# Editing a nanobody against a DUF5615 domain-containing protein

Target, a DUF5615 domain-containing protein from unclassified Betaproteobacteria: MLLLIDENVPDSVAKFFAARGHEVRFVRDLFPGGTPDPVIATWGNRVSAIVVTWDHDFEHLISRVPKGSKSAFHRLGRISFRCREPRGLELAQRWIASIEFHYEQALSRDDIRMIIQIQENGFKAW

Starting nanobody, numbered sequentially rather than by an antibody scheme: QVQLVESGGGLVQAEGSLRLSCLVSGDIGEIYELGWYRQAPGKQREFVARINSLGNTNYADSVRGRFTISKDNSKKTLYLQMGSLQPEDTAVYYCRLISDGRYWGQGTQVTVSS

The two are predicted to dock like this:
Amino acid sequence: MLLLIDENVPDSVAKFFAARGHEVRFVRDLFPGGTPDPVIATWGNRVSAIVVTWDHDFEHLISRVPKGSKSAFHRLGRISFRCREPRGLELAQRWIASIEFHYEQALSRDDIRMIIQIQENGFKAW
Amino acid sequence: QVQLVESGGGLVQAEGSLRLSCLVSGDIGEIYELGWYRQAPGKQREFVARINSLGNTNYADSVRGRFTISKDNSKKTLYLQMGSLQPEDTAVYYCRLISDGRYWGQGTQVTVSS
Repeated sequence: MLLLIDENVPDSVAKFFAARGHEVRFVRDLFPGGTPDPVIATWGNRVSAIVVTWDHDFEHLISRVPKGSKSAFHRLGRISFRCREPRGLELAQRWIASIEFHYEQALSRDDIRMIIQIQENGFKAW
Repeated sequence: QVQLVESGGGLVQAEGSLRLSCLVSGDIGEIYELGWYRQAPGKQREFVARINSLGNTNYADSVRGRFTISKDNSKKTLYLQMGSLQPEDTAVYYCRLISDGRYWGQGTQVTVSS
């Protein structure tokens, strides 16, 4: 997976994904501070990245699907965390096999993106 | 203009080996992911292996330890070394590229006889 790491993601979570063999790129390394989320999402969509984020507004931006049309970011995947940051690494470790499975399912179909939410007590995929 | 051309498929006995190649032509940039997928008749296409632009690999559990994905940047070629082949590995194998576009090759048939 090409993972685009949002600025609020703990380094331990980013390091875990890199150690798992995924390509990790940081928003802070690619974009100036204060770059709007839609600009970041447009870039990520172009390269079929998967955004890793704790930001609810960024999560909402990526997940919007107008009725009867494709998402504005139809190539942009998402792994969002709905948990306290100290739990991020444990939950990423717990669900990594499920995350990778959903990625492979998305790529083996004509469906072009993966949408996942990791919760304190659960895992949700669309 | 990106094109993917697979080769190296064929008929092989169980426990045998094959090496698939995928010639990648055109400009694919610096950020990409290459992979192998397979489809048996009447089944959905499934993931086999992938390699990213940094050389990091991942495998489906069904092929881990038997198959090896690699790339040669100078030859613009993706490889799949398949060992310990079983009849259930029989499928059409497809090369896949994810970059500033998404591409499939035409596929190459692999048939493993018992």

All structures and effects on binding here are computed predictions, not measurements.

## The nanobody's loops

Problem 1. Binder I31 lies in CDR1, and its contacts are unknown because the starting design cannot be placed reliably on the target. Is I31E expected to enhance or reduce affinity?

Solution. It is expected to reduce it, so the starting design remains the parent, the best design so far, on which each step builds. The variant has no reliable placement either, leaving the loss unexplained.

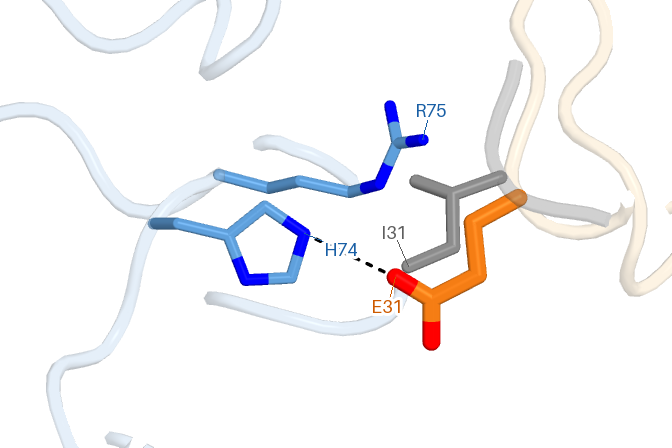
I31E near target H74 and R75, with the old binder laid onto the new pose, the old side chain gray, the new one orange and target residues blue. Only one of the repeated predictions is pictured each time, with dashes for its possible hydrogen bonds; the description keeps to bonds found in a majority of the models.

Problem 2. Binder R50, in CDR2, likewise has no assignable partners. If we swap in R50Y, does the binder hold on any differently?

Solution. Yes, its predicted hold weakens. The edit trades a positive charge for an aromatic ring, but the pose is too uncertain to show why that matters.

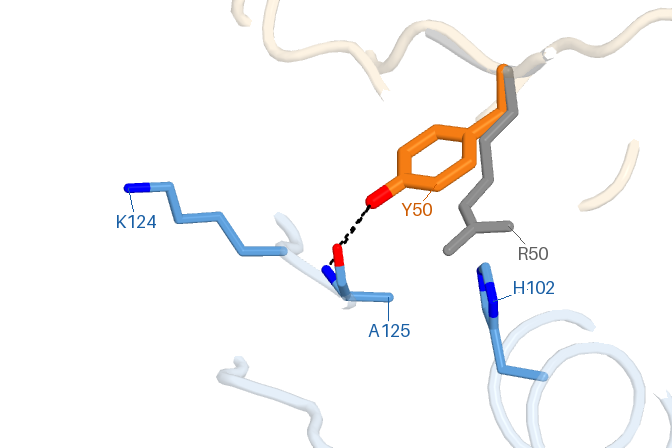
R50Y near target H102, K124 and A125, with the old binder laid onto the new pose.

Problem 3. E33S removes a negative charge from the binder's CDR1, again with contacts unknown. Does this variant bind less well than the parent?

Solution. Yes, it is predicted to bind less well. There is still no dependable structure to suggest a reason.

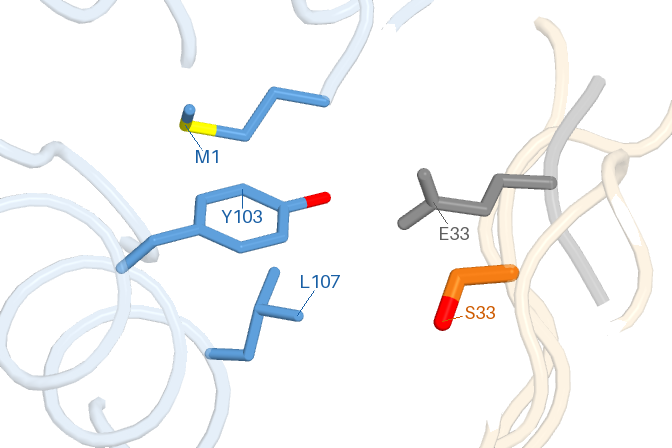
E33S beside target M1, Y103 and L107.

Problem 4. Binder R102 sits in CDR3, with no established contacts. What is the net effect of R102P on binding?

Solution. A net gain is predicted, and this variant becomes the parent. A credible pose emerges, with P102 resting against target R75. Proline may restrain the loop, and removing arginine may relieve repulsion from R75.

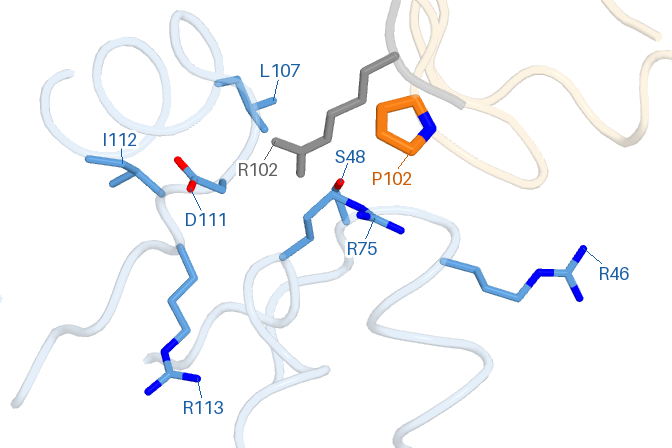
R102P among target residues including R46, S48, R75 and L107.

Problem 5. Binder S99, in CDR3, grazes target R46 and V47 on a helix. Is binding worse or better with S99V?

Solution. It is predicted to be far worse, and the pose becomes uncertain again. Such faint contacts hardly explain the loss, though the loop may have trouble accommodating a branched, nonpolar side chain.

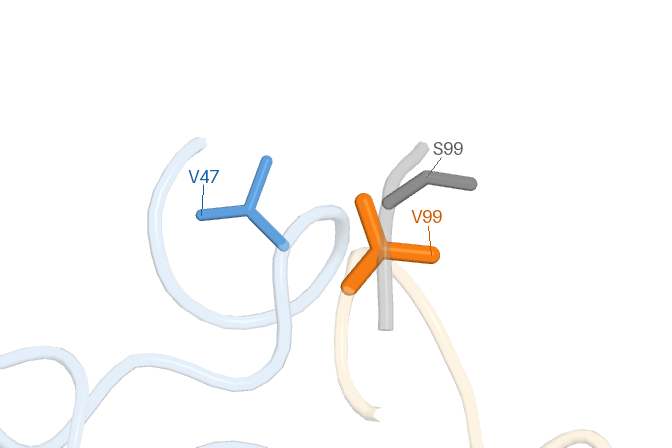
S99V beside target V47.

Problem 6. Binder Y32, in CDR1, lies against target L2 and V47. Does Y32I sacrifice binding strength?

Solution. Yes, a great deal of predicted strength is lost, along with any reliable placement. Isoleucine is hydrophobic like both partners, so tyrosine probably supplies something more, such as its reach or flat ring.

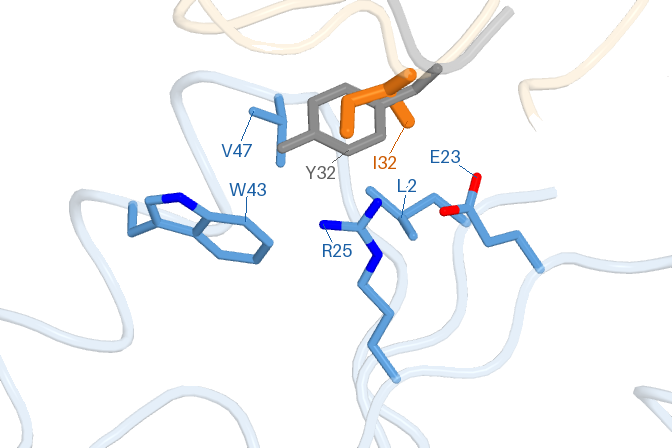
Y32I with target L2, E23, R25, W43 and V47.

## CDR2 and the target from A18 to E23

Problem 7. In the binder's CDR2, L54 leans on target E23 and N56 on target G21. Is L54E+N56S expected to enhance or reduce affinity?

Solution. It is expected to enhance it greatly, and both edits join the parent. E54 keeps no consistent contact and S56 only brushes target A18 and G21, but the whole binder shifts. Binder Y32 leaves target V47 for E23 and R25, and binder E33 switches its hydrogen bond from target Y103 to the backbone of M1. Binder E30 also escapes the like charge of target E23.

The gain probably comes from this repositioning, perhaps prompted by repulsion between the new glutamate and E23. Neither edit is tested alone, so neither can take the credit.

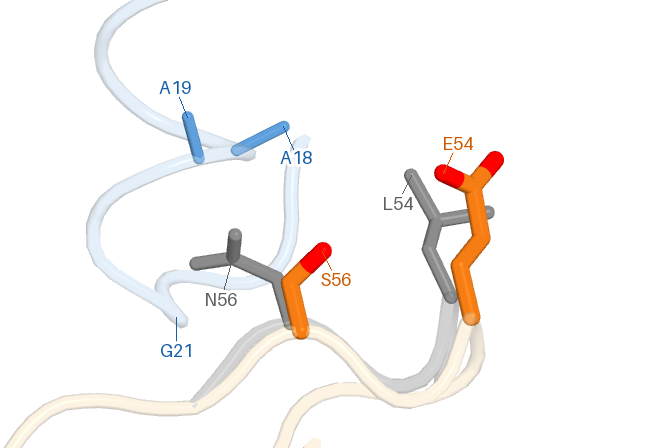
L54E+N56S near target A18, A19 and G21, with the old binder laid onto the new pose.

Problem 8. Binder N52, in CDR2, hydrogen-bonds to the backbone of target A18 and H22 and nestles against G21 and H22. Does N52S change the binder's hold?

Solution. Yes, the modelled hold is much weaker. S52 merely skims target G21, H22 and E23, without the hydrogen bonds, probably because serine is too short. Binder Y32 also loses target E23. New packing of binder E30, E33 and I98 against target R25, M1 and V47, respectively, does not compensate.

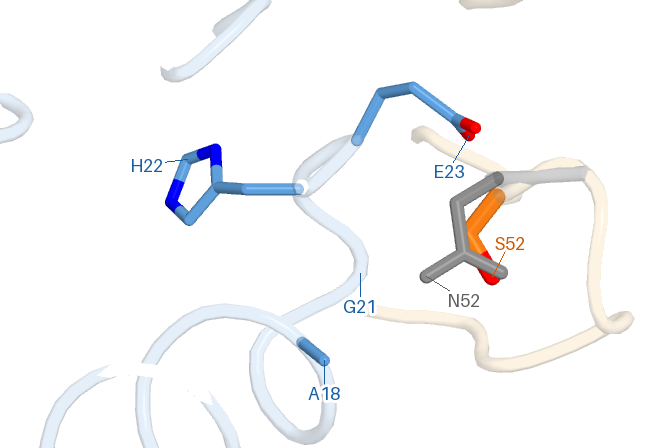
N52S with target A18, G21, H22 and E23.

## CDR3 and the flanks of CDR2

Problem 9. Binder T57, in CDR2, lightly touches target A19, R20 and G21, while binder P102 now rests on target V47. Does T57M+P102T bind less well than the parent?

Solution. Yes, far less well by prediction, with no trustworthy pose. Losing proline may loosen CDR3, or methionine may crowd the CDR2 contact, and this step cannot separate the two.

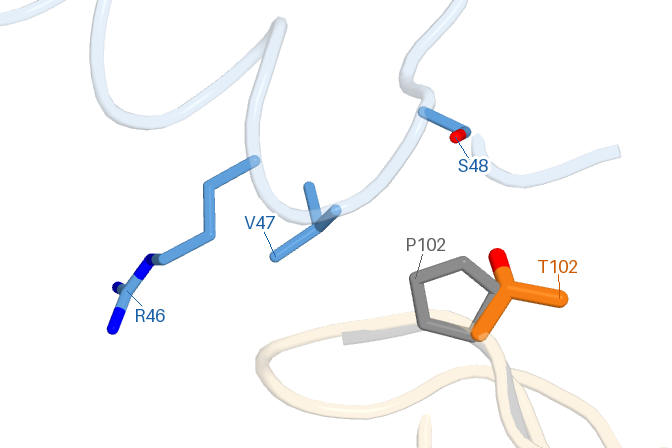
P102T near target R46, V47 and S48, with the variant laid onto the parent's pose.

Problem 10. Binder N58, in CDR2, lies against target R20 and hydrogen-bonds to its backbone. Binder I98, in CDR3, packs against target M1 and L2. What is the net effect of N58D+I98Q?

Solution. A large net loss is predicted, and the binder can no longer be placed. Aspartate's side chain cannot donate a hydrogen bond, and glutamine brings a polar group to a hydrophobic patch. Either or both could be responsible.

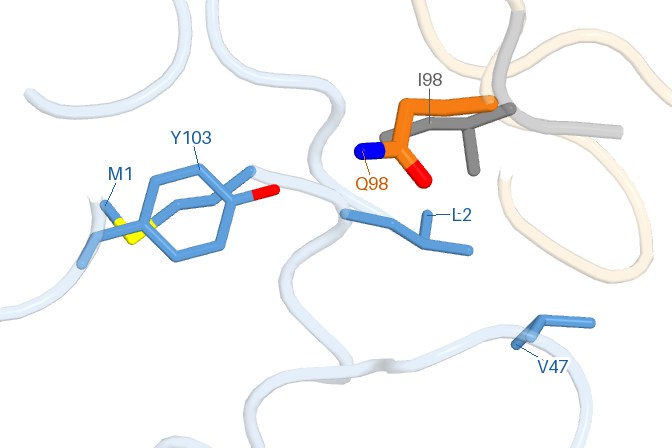
I98Q near target M1, L2, V47 and Y103, with the variant laid onto the parent's pose.

Problem 11. This step changes only binder I98, the partner of target M1 and L2. Is binding worse or better with I98T?

Solution. Predicted binding is worse. T98 keeps L2 but loses M1, against which binder E33 now packs. The patch seems to prefer a larger, fully nonpolar side chain, which would also fit the result with glutamine.

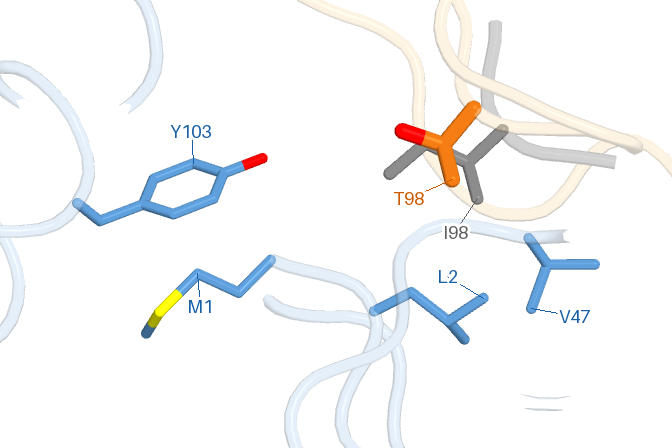
I98T with target M1, L2, V47 and Y103.

Problem 12. In the binder's CDR3, S99 just reaches target V47 and P102 sits against it. Does S99F+P102W sacrifice binding strength?

Solution. Yes, predicted strength falls sharply, and no convincing pose remains. Two bulky rings may not fit beside the target helix, or may reshape the loop. Their separate effects are unknown.

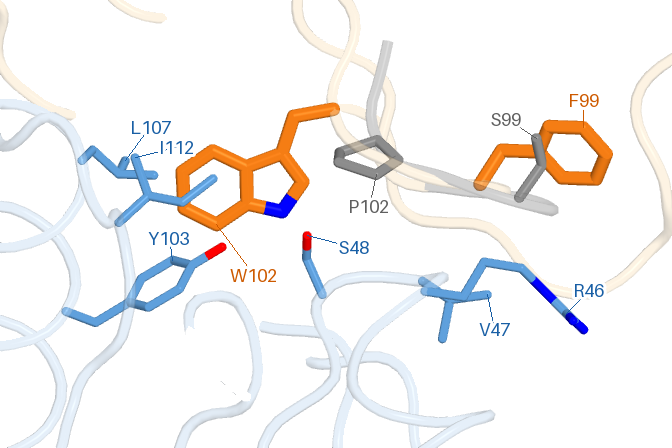
S99F+P102W among target residues including R46, V47, S48 and Y103.

Problem 13. Binder N58 meets target R20 through packing and a hydrogen bond, while binder D100, in CDR3, grazes target R46 and V47. Is N58I+D100E expected to enhance or reduce affinity?

Solution. It is expected to reduce it greatly, leaving the pose unresolved. Branched isoleucine may fit R20 poorly, but the longer acid at binder position 100 cannot be excused just because it keeps the charge.

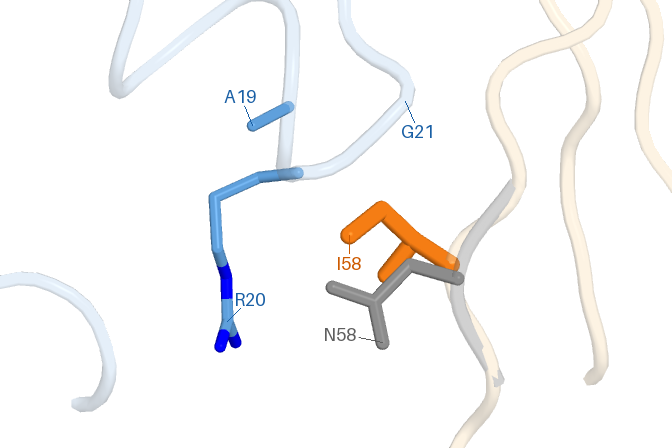
N58I near target A19, R20 and G21, with the variant laid onto the parent's pose.

## Around target R20, H22 and Y103

Problem 14. Binder N52 hydrogen-bonds to the target backbone at A18 and H22. If we swap in N52D, similar in shape but charged, does the binder hold on any differently?

Solution. Yes, it is predicted to lose much of its hold, and its placement becomes unreliable. A likely reason is that backbone carbonyls need a hydrogen-bond donor, which asparagine's amide offers and aspartate's carboxylate does not.

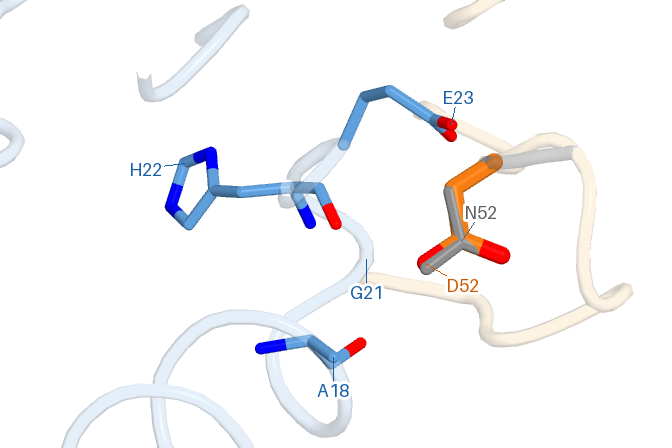
N52D near target A18, G21, H22 and E23, with the variant laid onto the parent's pose.

Problem 15. Binder I51, in CDR2, makes glancing contact with target G21. Binder R96, in CDR3, hydrogen-bonds to target Y103 and lies against L107. Does I51Q+R96M bind less well than the parent?

Solution. Yes, computed binding is far weaker, with no dependable pose. Methionine cannot reproduce arginine's hydrogen bonding, and glutamine may disturb the nanobody's own packing. The loss cannot be assigned to either alone.

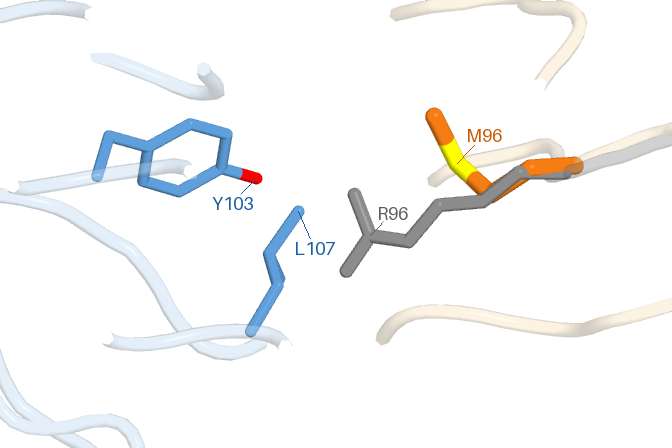
R96M near target Y103 and L107, with the variant laid onto the parent's pose.

Problem 16. Binder N58 still packs against target R20 and bonds to its backbone. What is the net effect of N58W?

Solution. A net gain is predicted, and N58W joins the parent. W58 keeps the packing without the hydrogen bond, so that bond is dispensable here. A broad aromatic face plausibly suits arginine's long chain and flat, charged tip. Neither aspartate nor isoleucine offers such a face, though both appear only alongside other edits.

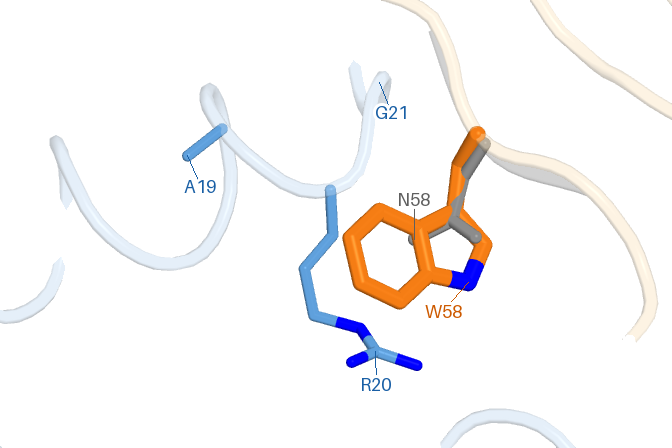
N58W with target A19, R20 and G21.

Problem 17. Binder N52 continues to pack against target G21 and H22 and to bond to the backbone of A18 and H22. Is binding worse or better with N52L?

Solution. It is far worse in the prediction, and the pose is in doubt. Leucine is similar in size, but its side chain makes no hydrogen bonds. Together with serine and aspartate, it suggests that this site needs both the reach and the chemistry of asparagine's amide.

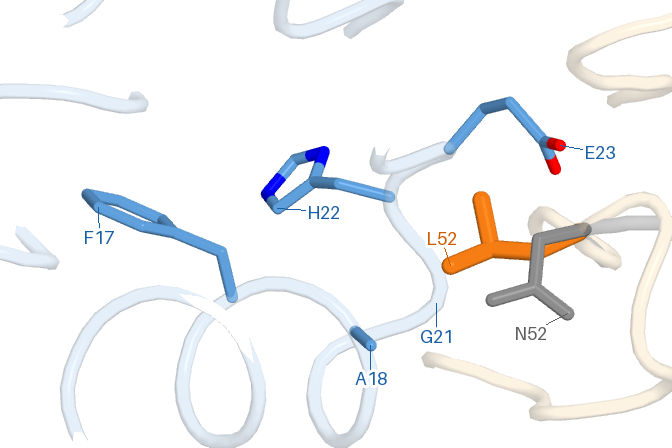
N52L near target F17, A18, G21, H22 and E23, with the variant laid onto the parent's pose.

## CDR1 and the target's strands

Problem 18. Binder E30, in CDR1, forms a salt bridge with target R25. Does E30D sacrifice binding strength?

Solution. Yes, predicted strength drops steeply. D30 has no lasting contact, binder Y32 loses target L2, E23 and R25, and binder I31 settles against target W43. The shorter acid probably cannot maintain the salt bridge, letting CDR1 slip away from the strands.

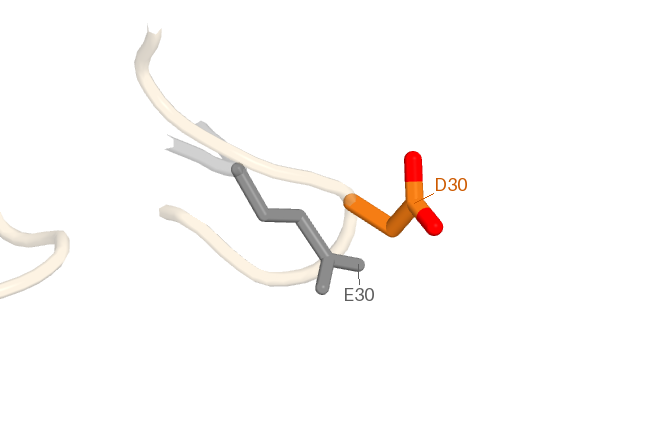
E30D, with the old binder laid onto the new pose and no target residue close enough to draw.

Problem 19. Binder Y32 lies across target L2, E23 and R25, while binder P102, in CDR3, now only brushes target S48. Is Y32F+P102L expected to enhance or reduce affinity?

Solution. It is expected to reduce it greatly. F32 keeps target L2 but exchanges E23 and R25 for W43, L102 meets target R75, and binder R96 loses its packing against target L107. Tyrosine's hydroxyl may help keep the ring by the charged residues, or proline may be needed to shape CDR3. The paired edits leave both possibilities open.

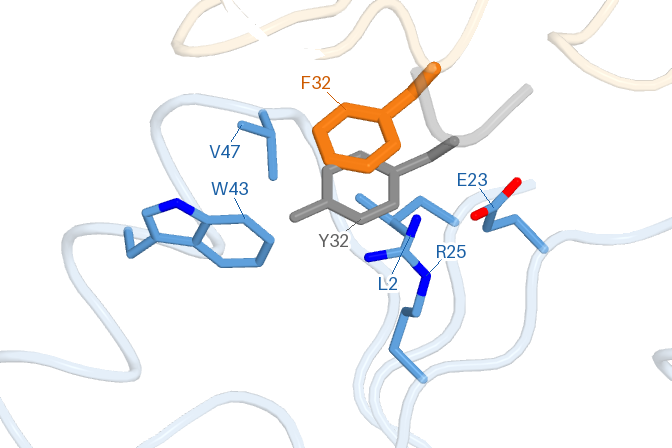
Y32F with target L2, E23, R25, W43 and V47.

## The whole interface

The best design comes from step 16 and carries L54E+N56S+N58W+R102P. It is predicted to bind far better than the start, with a confidently modelled interface.

Final sequence: QVQLVESGGGLVQAEGSLRLSCLVSGDIGEIYELGWYRQAPGKQREFVARINSEGSTWYADSVRGRFTISKDNSKKTLYLQMGSLQPEDTAVYYCRLISDGPYWGQGTQVTVSS

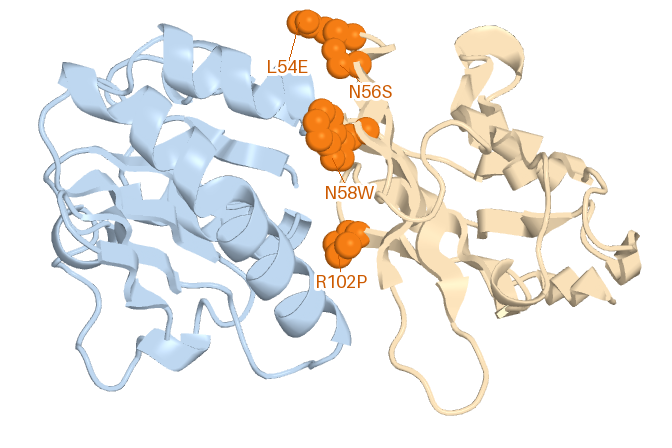
The final complex, with the target pale blue, the binder pale orange and side chains that differ from the start as orange spheres.

Along target A18 to E23, the predictions favor a binder that hydrogen-bonds to exposed backbone. Asparagine at binder position 52 has the firmest support, and tryptophan at 58 adds an aromatic face against target R20. Binder S53 hydrogen-bonds to target E23. Binder R50 bonds to target H22 and the R20 backbone and forms a salt bridge with target E100, despite lying near R20's like charge.

At the target's strands and N-terminus, they favor a long acid at binder position 30 for target R25, tyrosine at 32 across target L2, E23 and R25, glutamate at 33 for the target M1 backbone, and hydrophobic isoleucine at 98 for target M1 and L2. On the helix bearing target Y103 and L107, binder R96 supplies hydrogen bonding and packing, and framework Y37 lies against L107, though neither is tested alone.

The predictions also favor keeping binder S99, P102 and the E54 and S56 pair, which touch little and may act through loop shape or positioning. They argue against replacing the amide at 52, shortening the acid at 30, removing the ring at 32, making 98 polar or adding nonpolar bulk at 99.